Scientist: The target is a PadR-like family transcriptional regulator from Euryarchaeota, or possibly one domain of it.

Target sequence: MKHLEKFRGSLKLLILYLLDKEDLHGYALMQKLSELFINYKPSSGVIYPTLQGLKRSGYIEYVKFEADEKSRNENKNNENENENKKNNHSKKLYRITDKGREYLKENDKKLKRIFEHINNINEFYDLGGKSLKEAMTIVIKEIPNLSEKQKKELKTVMTESSKKIKMILLGD

Starting minibinder: SDDDEVVEMYRRRITRAANLPDLKEASDTLDNLISEALFFFGDDEELFGRILRLLAAGYATVRRRAQ

All structures and effects of sequence changes here are inferred from computer predictions rather than measured.

The first candidate is F39R. What does the binder's Phe39 touch, and how does arginine fare there?

Colleague: Phe39, in helix 2, rests against the target's Phe37, His117, Ile118 and Ile121, with a backbone hydrogen bond to His117. The replacement is predicted to diminish binding. Arginine adds hydrogen bonds to the target's Asn122 and Ile38 backbone, but loses Ile118, and the salt bridge from binder Asp43 to target Lys6 disappears. A charge probably suits this largely hydrophobic patch poorly.

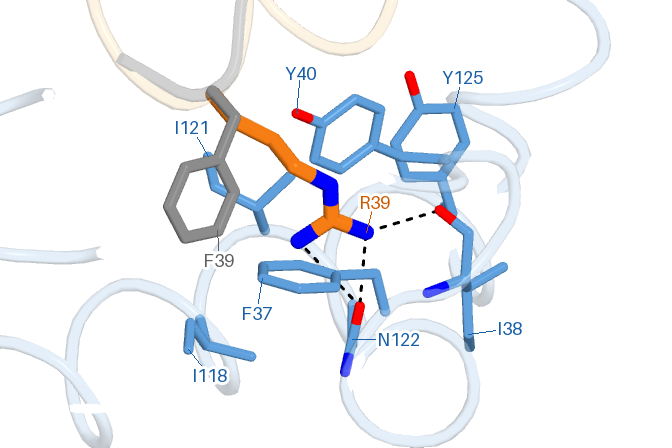
F39R near target Phe37, Ile118, Ile121 and Asn122, with the old side chain gray, the new one orange and target residues blue. Throughout, dashed lines are the polar contacts of just the one model drawn; only those that persist from model to model count as bonds in the text.

Scientist: What about L47M, in helix 3, where leucine leans on the target's His3?

Colleague: It is predicted to be neutral. Methionine keeps that contact, so either hydrophobic side chain seems to serve. The starting design remains the parent sequence.

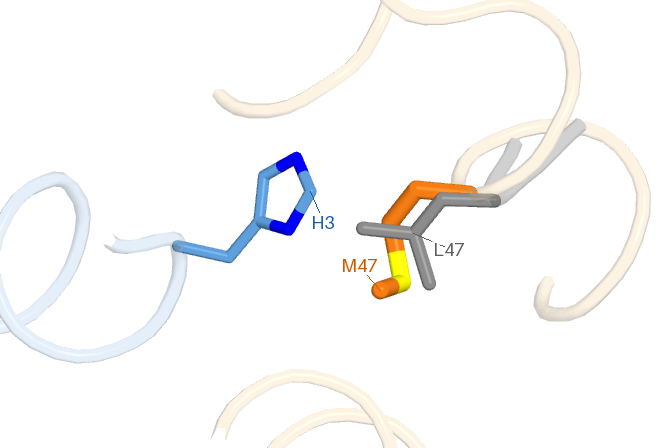
L47M beside target His3.

Scientist: Suppose N32R and F40I are made together, both in helix 2.

Colleague: Asn32 touches the target's Tyr40 and Lys41 and hydrogen-bonds to the Lys41 backbone, while Phe40 lies against target Phe7, Leu11 and Tyr40. Predicted binding is sharply reduced, and the binder can no longer be placed reliably. Losing the hydrogen bond or the aromatic ring could be responsible, but this candidate cannot separate the two.

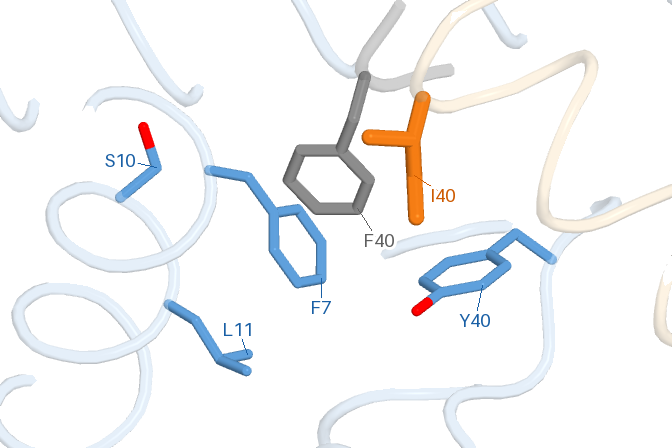
F40I with target Phe7, Ser10, Leu11 and Tyr40.

Scientist: And F39I, exchanging the ring that meets target Phe37, His117, Ile118 and Ile121 for a branched side chain?

Colleague: That is predicted to be beneficial, and it becomes the parent sequence. Isoleucine contacts the target's Phe37 and Tyr40 and keeps the backbone bond to His117, while binder Phe40 shifts from target Leu11 to Ser10. Unlike arginine, isoleucine keeps the site hydrophobic, and its compact shape may fit better. With Ile118 and Ile121 no longer touched, though, contacts alone don't explain the gain.

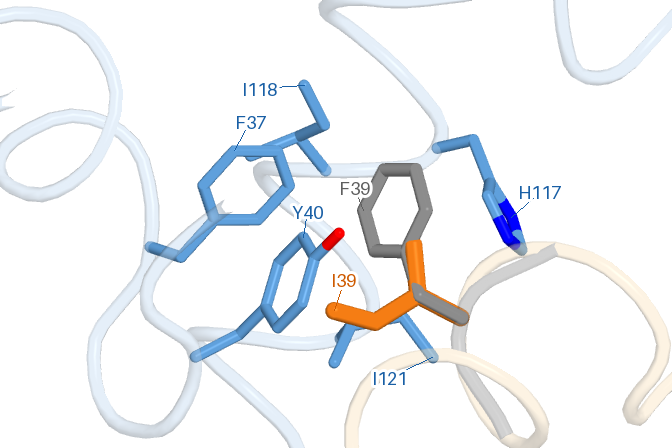
F39I among target Phe37, Tyr40, His117, Ile118 and Ile121.

Scientist: In helix 3, Leu52 only grazes the target's Met136 and Ile140. What does L52Y do?

Colleague: It is predicted to be strongly deleterious. Tyrosine does settle against Ile140, but the salt bridge between binder Asp31 and target Lys141 is lost. The larger ring may crowd this spot and shift the neighboring helix.

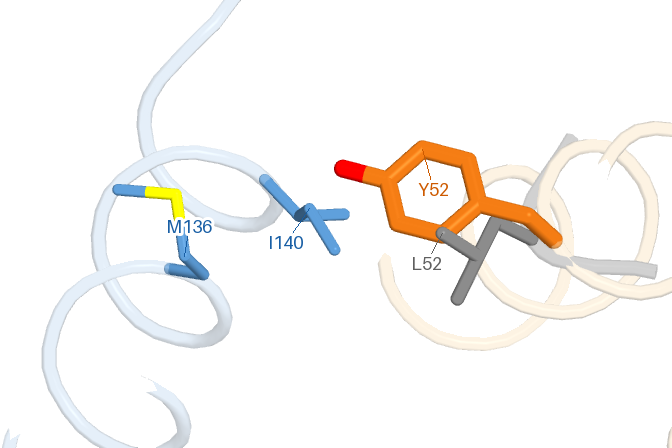
L52Y near target Met136 and Ile140.

Scientist: How about E5D, in helix 1, where glutamate has no consistent contact with the target?

Colleague: Predicted binding is essentially unchanged, so the parent sequence stays. Aspartate just brushes the target's Leu4. Shortening an acid at the edge of the interface probably matters little.

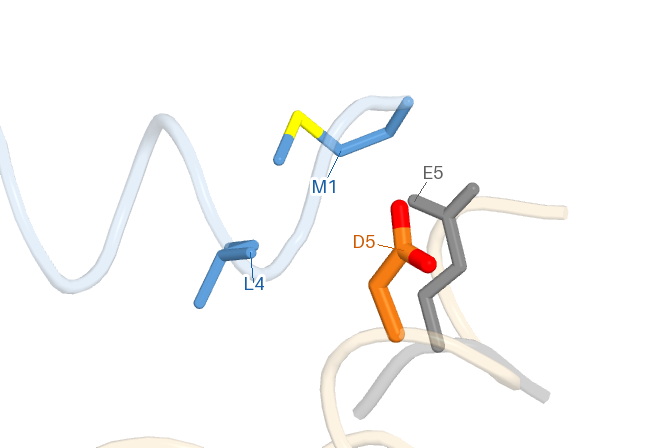
E5D near target Met1 and Leu4.

Scientist: Further along that helix, Met9 sits against the target's Leu4 and Phe7. What happens with M9F?

Colleague: It is predicted to boost binding and is carried forward. Phenylalanine has the same partners, and binder Tyr59 picks up a contact with target Thr137. A rigid aromatic ring plausibly covers the leucine and phenylalanine better than flexible methionine does.

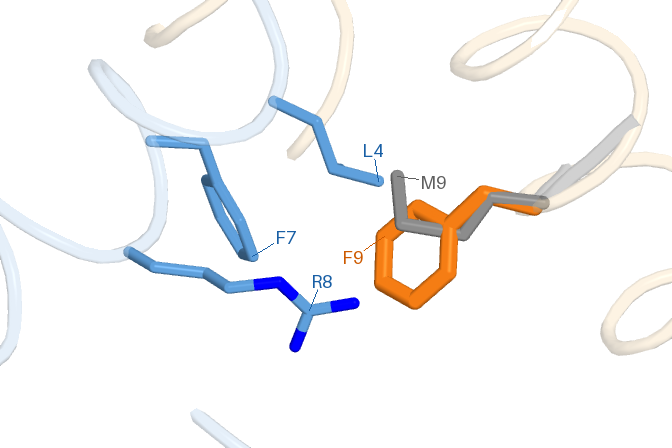
M9F with target Leu4, Phe7 and Arg8.

Scientist: The next candidate combines L38F and F41Y in helix 2. What do the old residues touch?

Colleague: Leu38 contacts the target's Tyr125, and Phe41 its His3 and Phe7. Predicted binding is improved, so both replacements join the parent sequence. Phe38 spans target Ile121, Phe124 and Tyr125. Tyr41 keeps the old partners, reaches Lys6 and hydrogen-bonds to the His3 backbone. Binder Asp43 also forms a salt bridge with target Lys6, although some contacts with Lys133 and Tyr40 fall away. Fuller hydrophobic packing and the added hydroxyl could each help, but neither replacement can be credited alone.

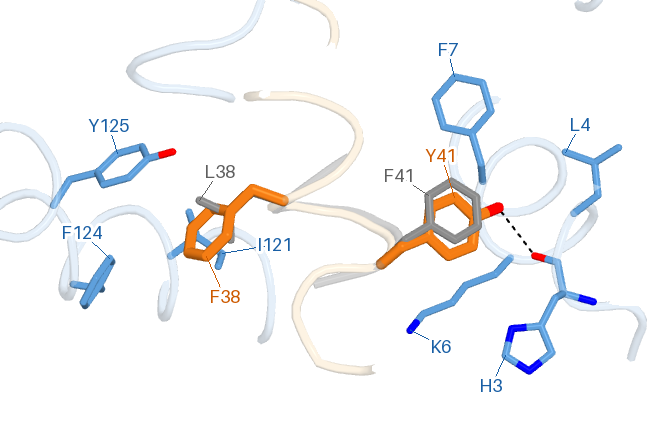
L38F and F41Y with target His3, Lys6, Phe7, Ile121, Phe124 and Tyr125.

Scientist: Tyr59, in helix 3, lies against the target's Ile140 and Lys141. What is the effect of Y59D?

Colleague: The replacement is predicted to be neutral and is not kept. Aspartate loses Ile140 but still touches Lys141. Either the ring contributes little, or a negative charge near the lysine makes up for it.

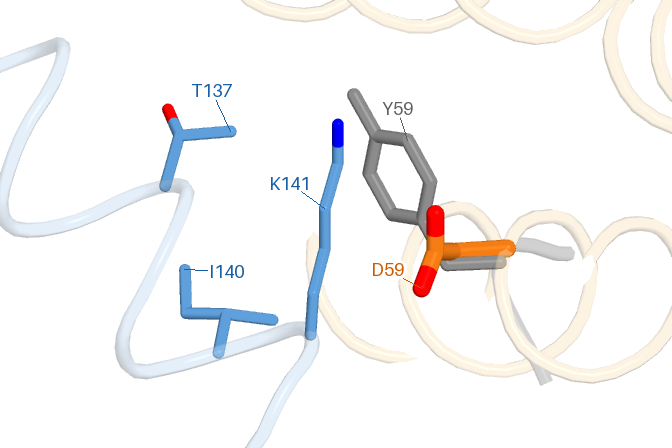
Y59D near target Thr137, Ile140 and Lys141.

Scientist: And S35K, back in helix 2?

Colleague: Ser35 hydrogen-bonds to the target's Asn39 backbone and to Lys133, and nestles against Tyr40. Lysine is predicted to diminish binding greatly. It makes further contact with Asn39, but the bond to Lys133 is gone, and binder Phe38 loses target Tyr125. A long, positive side chain likely fits badly where a small hydroxyl partners a target lysine.

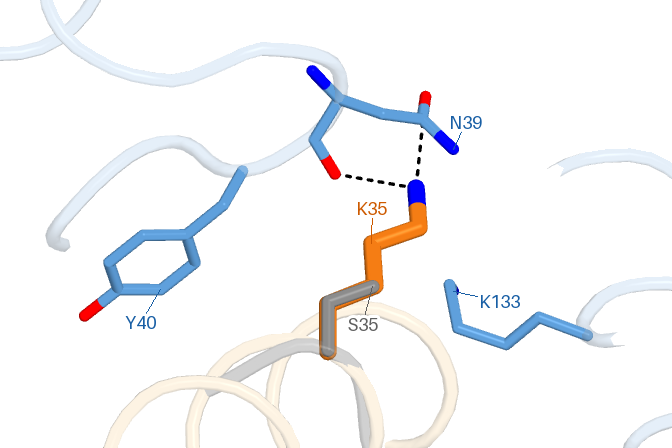
S35K with target Asn39, Tyr40 and Lys133.

Scientist: Ser27, in the same helix, makes only glancing contact with the target's Lys141. How does S27R turn out?

Colleague: Predicted binding is reduced. Arginine finds no stable partner on the target. Repulsion from Lys141 is a possible cause, though the contacts don't establish it.

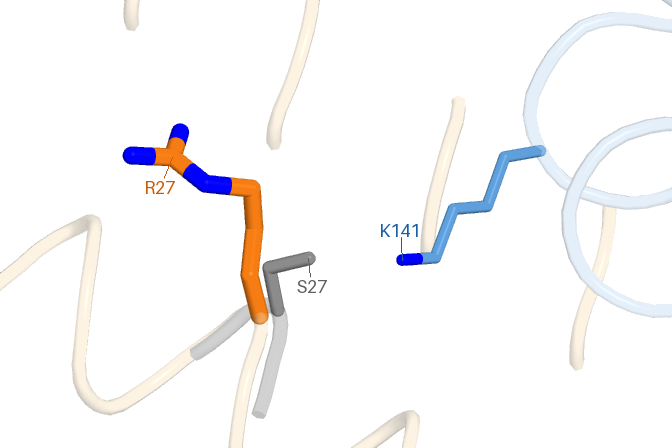
S27R near target Lys141.

Scientist: What about D44Y, in the loop after helix 2, where aspartate skims the target's His3?

Colleague: It is predicted to leave binding about the same. Tyr44 rests on the target's His3 and Lys6, and binder Glu5 gains a salt bridge to target Lys2, but binder Tyr41 loses its Lys6 contact. These changes may cancel out, and the parent sequence keeps aspartate.

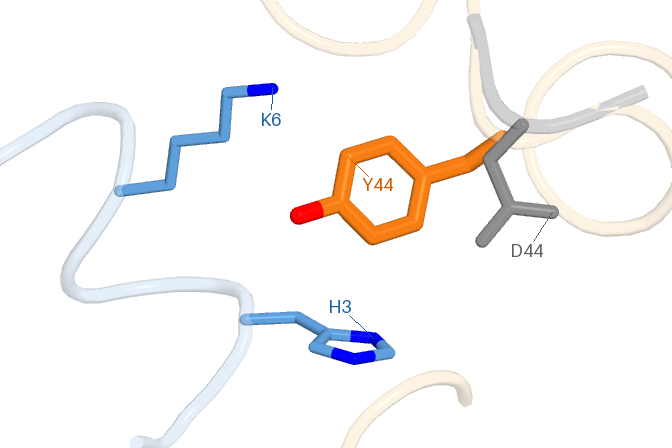
D44Y beside target His3 and Lys6.

Scientist: Asp31, in helix 2, forms a salt bridge with the target's Lys141. What does lengthening it with D31E do?

Colleague: That is predicted to be neutral, so Asp31 stays. Glutamate touches the target's Thr137 and no longer makes the salt bridge. The bridge therefore seems dispensable, which suggests that its loss alone doesn't explain the L52Y result.

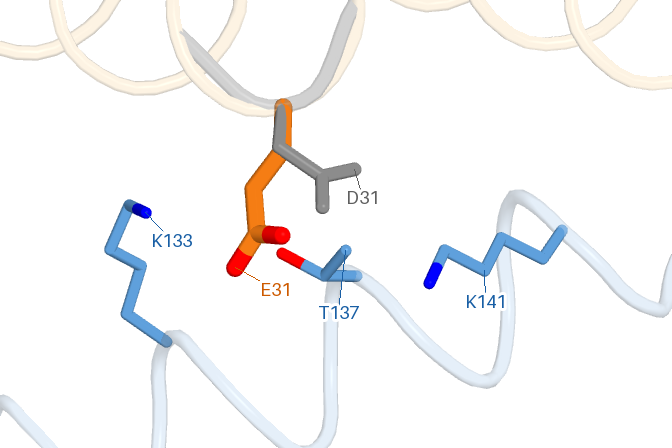
D31E with target Lys133, Thr137 and Lys141.

Scientist: Then take N32L, where asparagine touches the target's Tyr40 and hydrogen-bonds to the Lys41 backbone.

Colleague: Predicted binding is greatly reduced. Leucine is similar in size and still meets Tyr40, but its side chain cannot make the hydrogen bond. That points to the amide as important, and is consistent with the earlier candidate containing N32R.

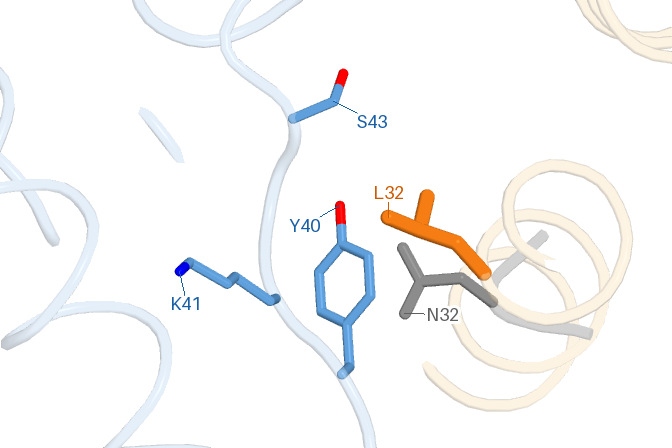
N32L near target Tyr40, Lys41 and Ser43.

Scientist: Near the end of helix 3, Arg63 hydrogen-bonds to the backbone of target Lys141. How does R63Y compare?

Colleague: It is predicted to be deleterious. Tyrosine instead lies against the target's Asn145 and hydrogen-bonds to it. That apparently doesn't compensate for the lost backbone bond, or perhaps for the loss of positive charge near target Glu142.

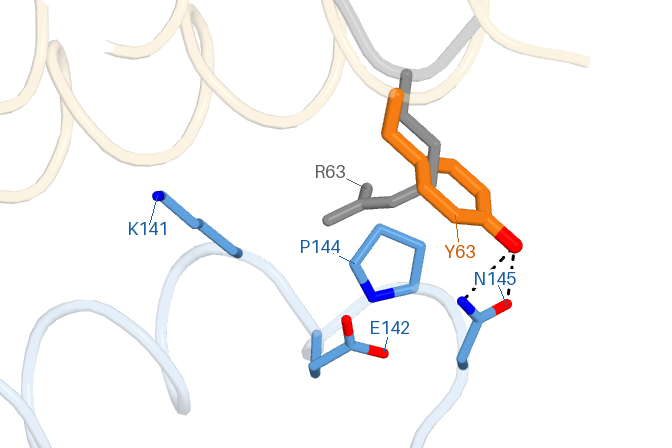
R63Y with target Lys141, Glu142, Pro144 and Asn145.

Scientist: Glu36, in helix 2, contacts the target's Phe7 and Tyr40 and hydrogen-bonds to that tyrosine. What happens with E36P?

Colleague: Proline is predicted to diminish binding severely, and no dependable bound arrangement emerges. Its side chain cannot make the bond to Tyr40, and it may also distort the helix.

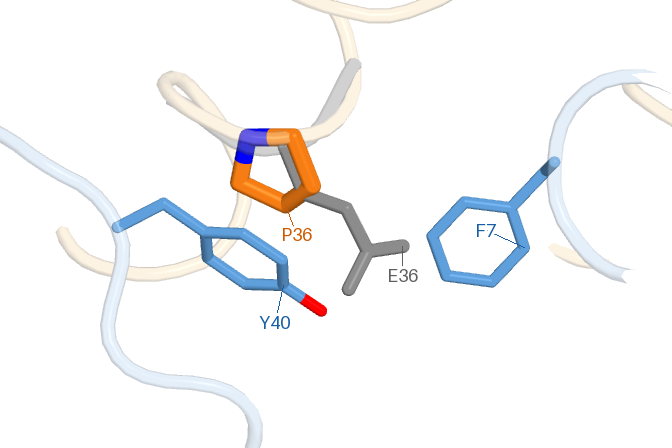
E36P beside target Phe7 and Tyr40.

Scientist: And E36V, putting a small hydrophobic residue next to those same target rings?

Colleague: This too is predicted to be strongly deleterious, with the binder's position left uncertain. Valine lacks glutamate's reach and polar tip, so proline's effect on the backbone is probably not the whole explanation.

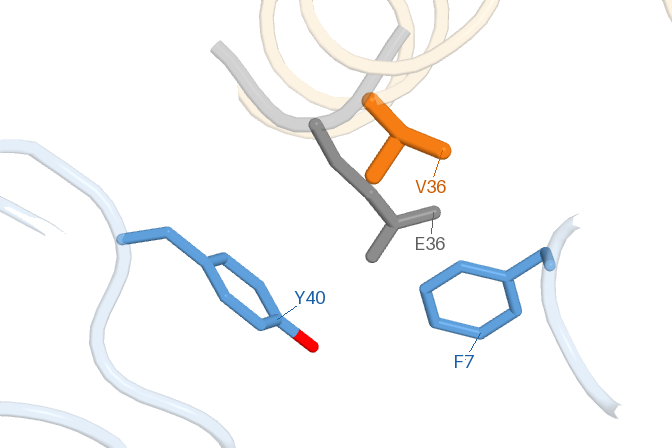
E36V with target Phe7 and Tyr40.

Scientist: What about E36L, offering a larger hydrophobic surface to target Phe7 and Tyr40?

Colleague: Predicted binding is again sharply reduced, and the complex cannot be modelled with confidence. Leucine is comfortable in helices, so the likeliest common cause at this position is the missing carboxylate and its hydrogen bond to Tyr40.

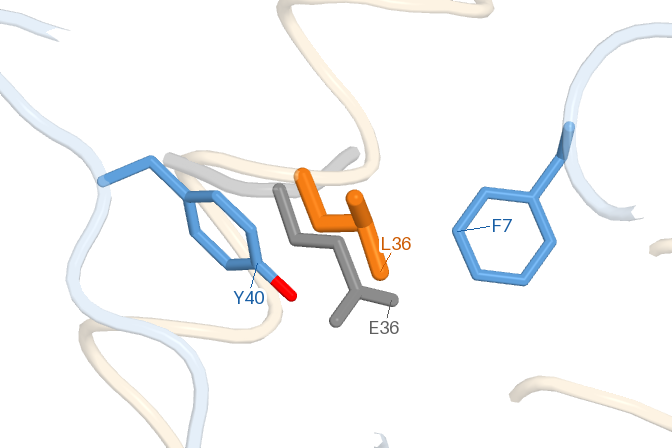
E36L near target Phe7 and Tyr40.

Scientist: Which design comes out best overall?

Colleague: The one carrying M9F, L38F, F39I and F41Y. Its predicted binding is greatly improved over the start, and its interface is modelled with confidence.

Its sequence is: SDDDEVVEFYRRRITRAANLPDLKEASDTLDNLISEAFIFYGDDEELFGRILRLLAAGYATVRRRAQ

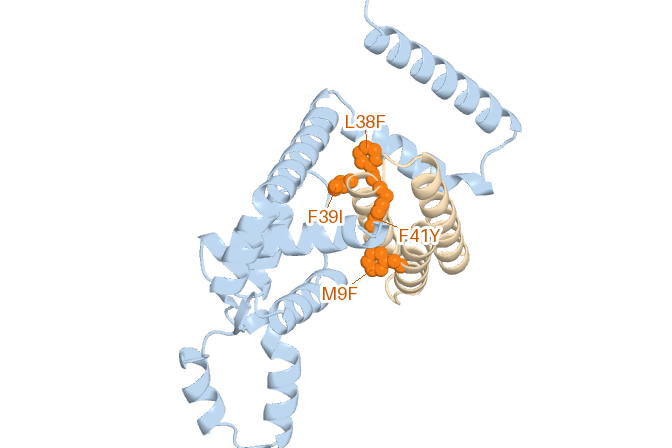
The whole final complex, with the target pale blue, the binder pale orange and the side chains that differ from the start as orange spheres.

Scientist: So what does this target want from a binder?

Colleague: The predictions favor an interface carried mainly by helix 2, with precise polar contacts beside hydrophobic ones. The binder's Asn32, Ser35 and Glu36 hydrogen-bond to the target's loop from Asn39 to Lys41, and are best kept as a short amide, a small hydroxyl and an acid. Arg63 is favored for its backbone bond to target Lys141.

On the hydrophobic side, they favor phenylalanine at binder position 9, against target Leu4 and Phe7, and isoleucine at 39, against target Phe37 and Tyr40. Phe38 and Tyr41 are favored as a pair, one covering the target's Ile121, Phe124 and Tyr125 and the other its His3, Lys6 and Phe7. Binder Phe40 also meets Phe7, though its separate contribution is unknown. Positions 5, 31, 44, 47 and 59 tolerate the replacements tried.

The predictions argue against nonpolar residues at 32 or 36, positive charges at 27, 35 or 39, and tyrosine at 52 or 63.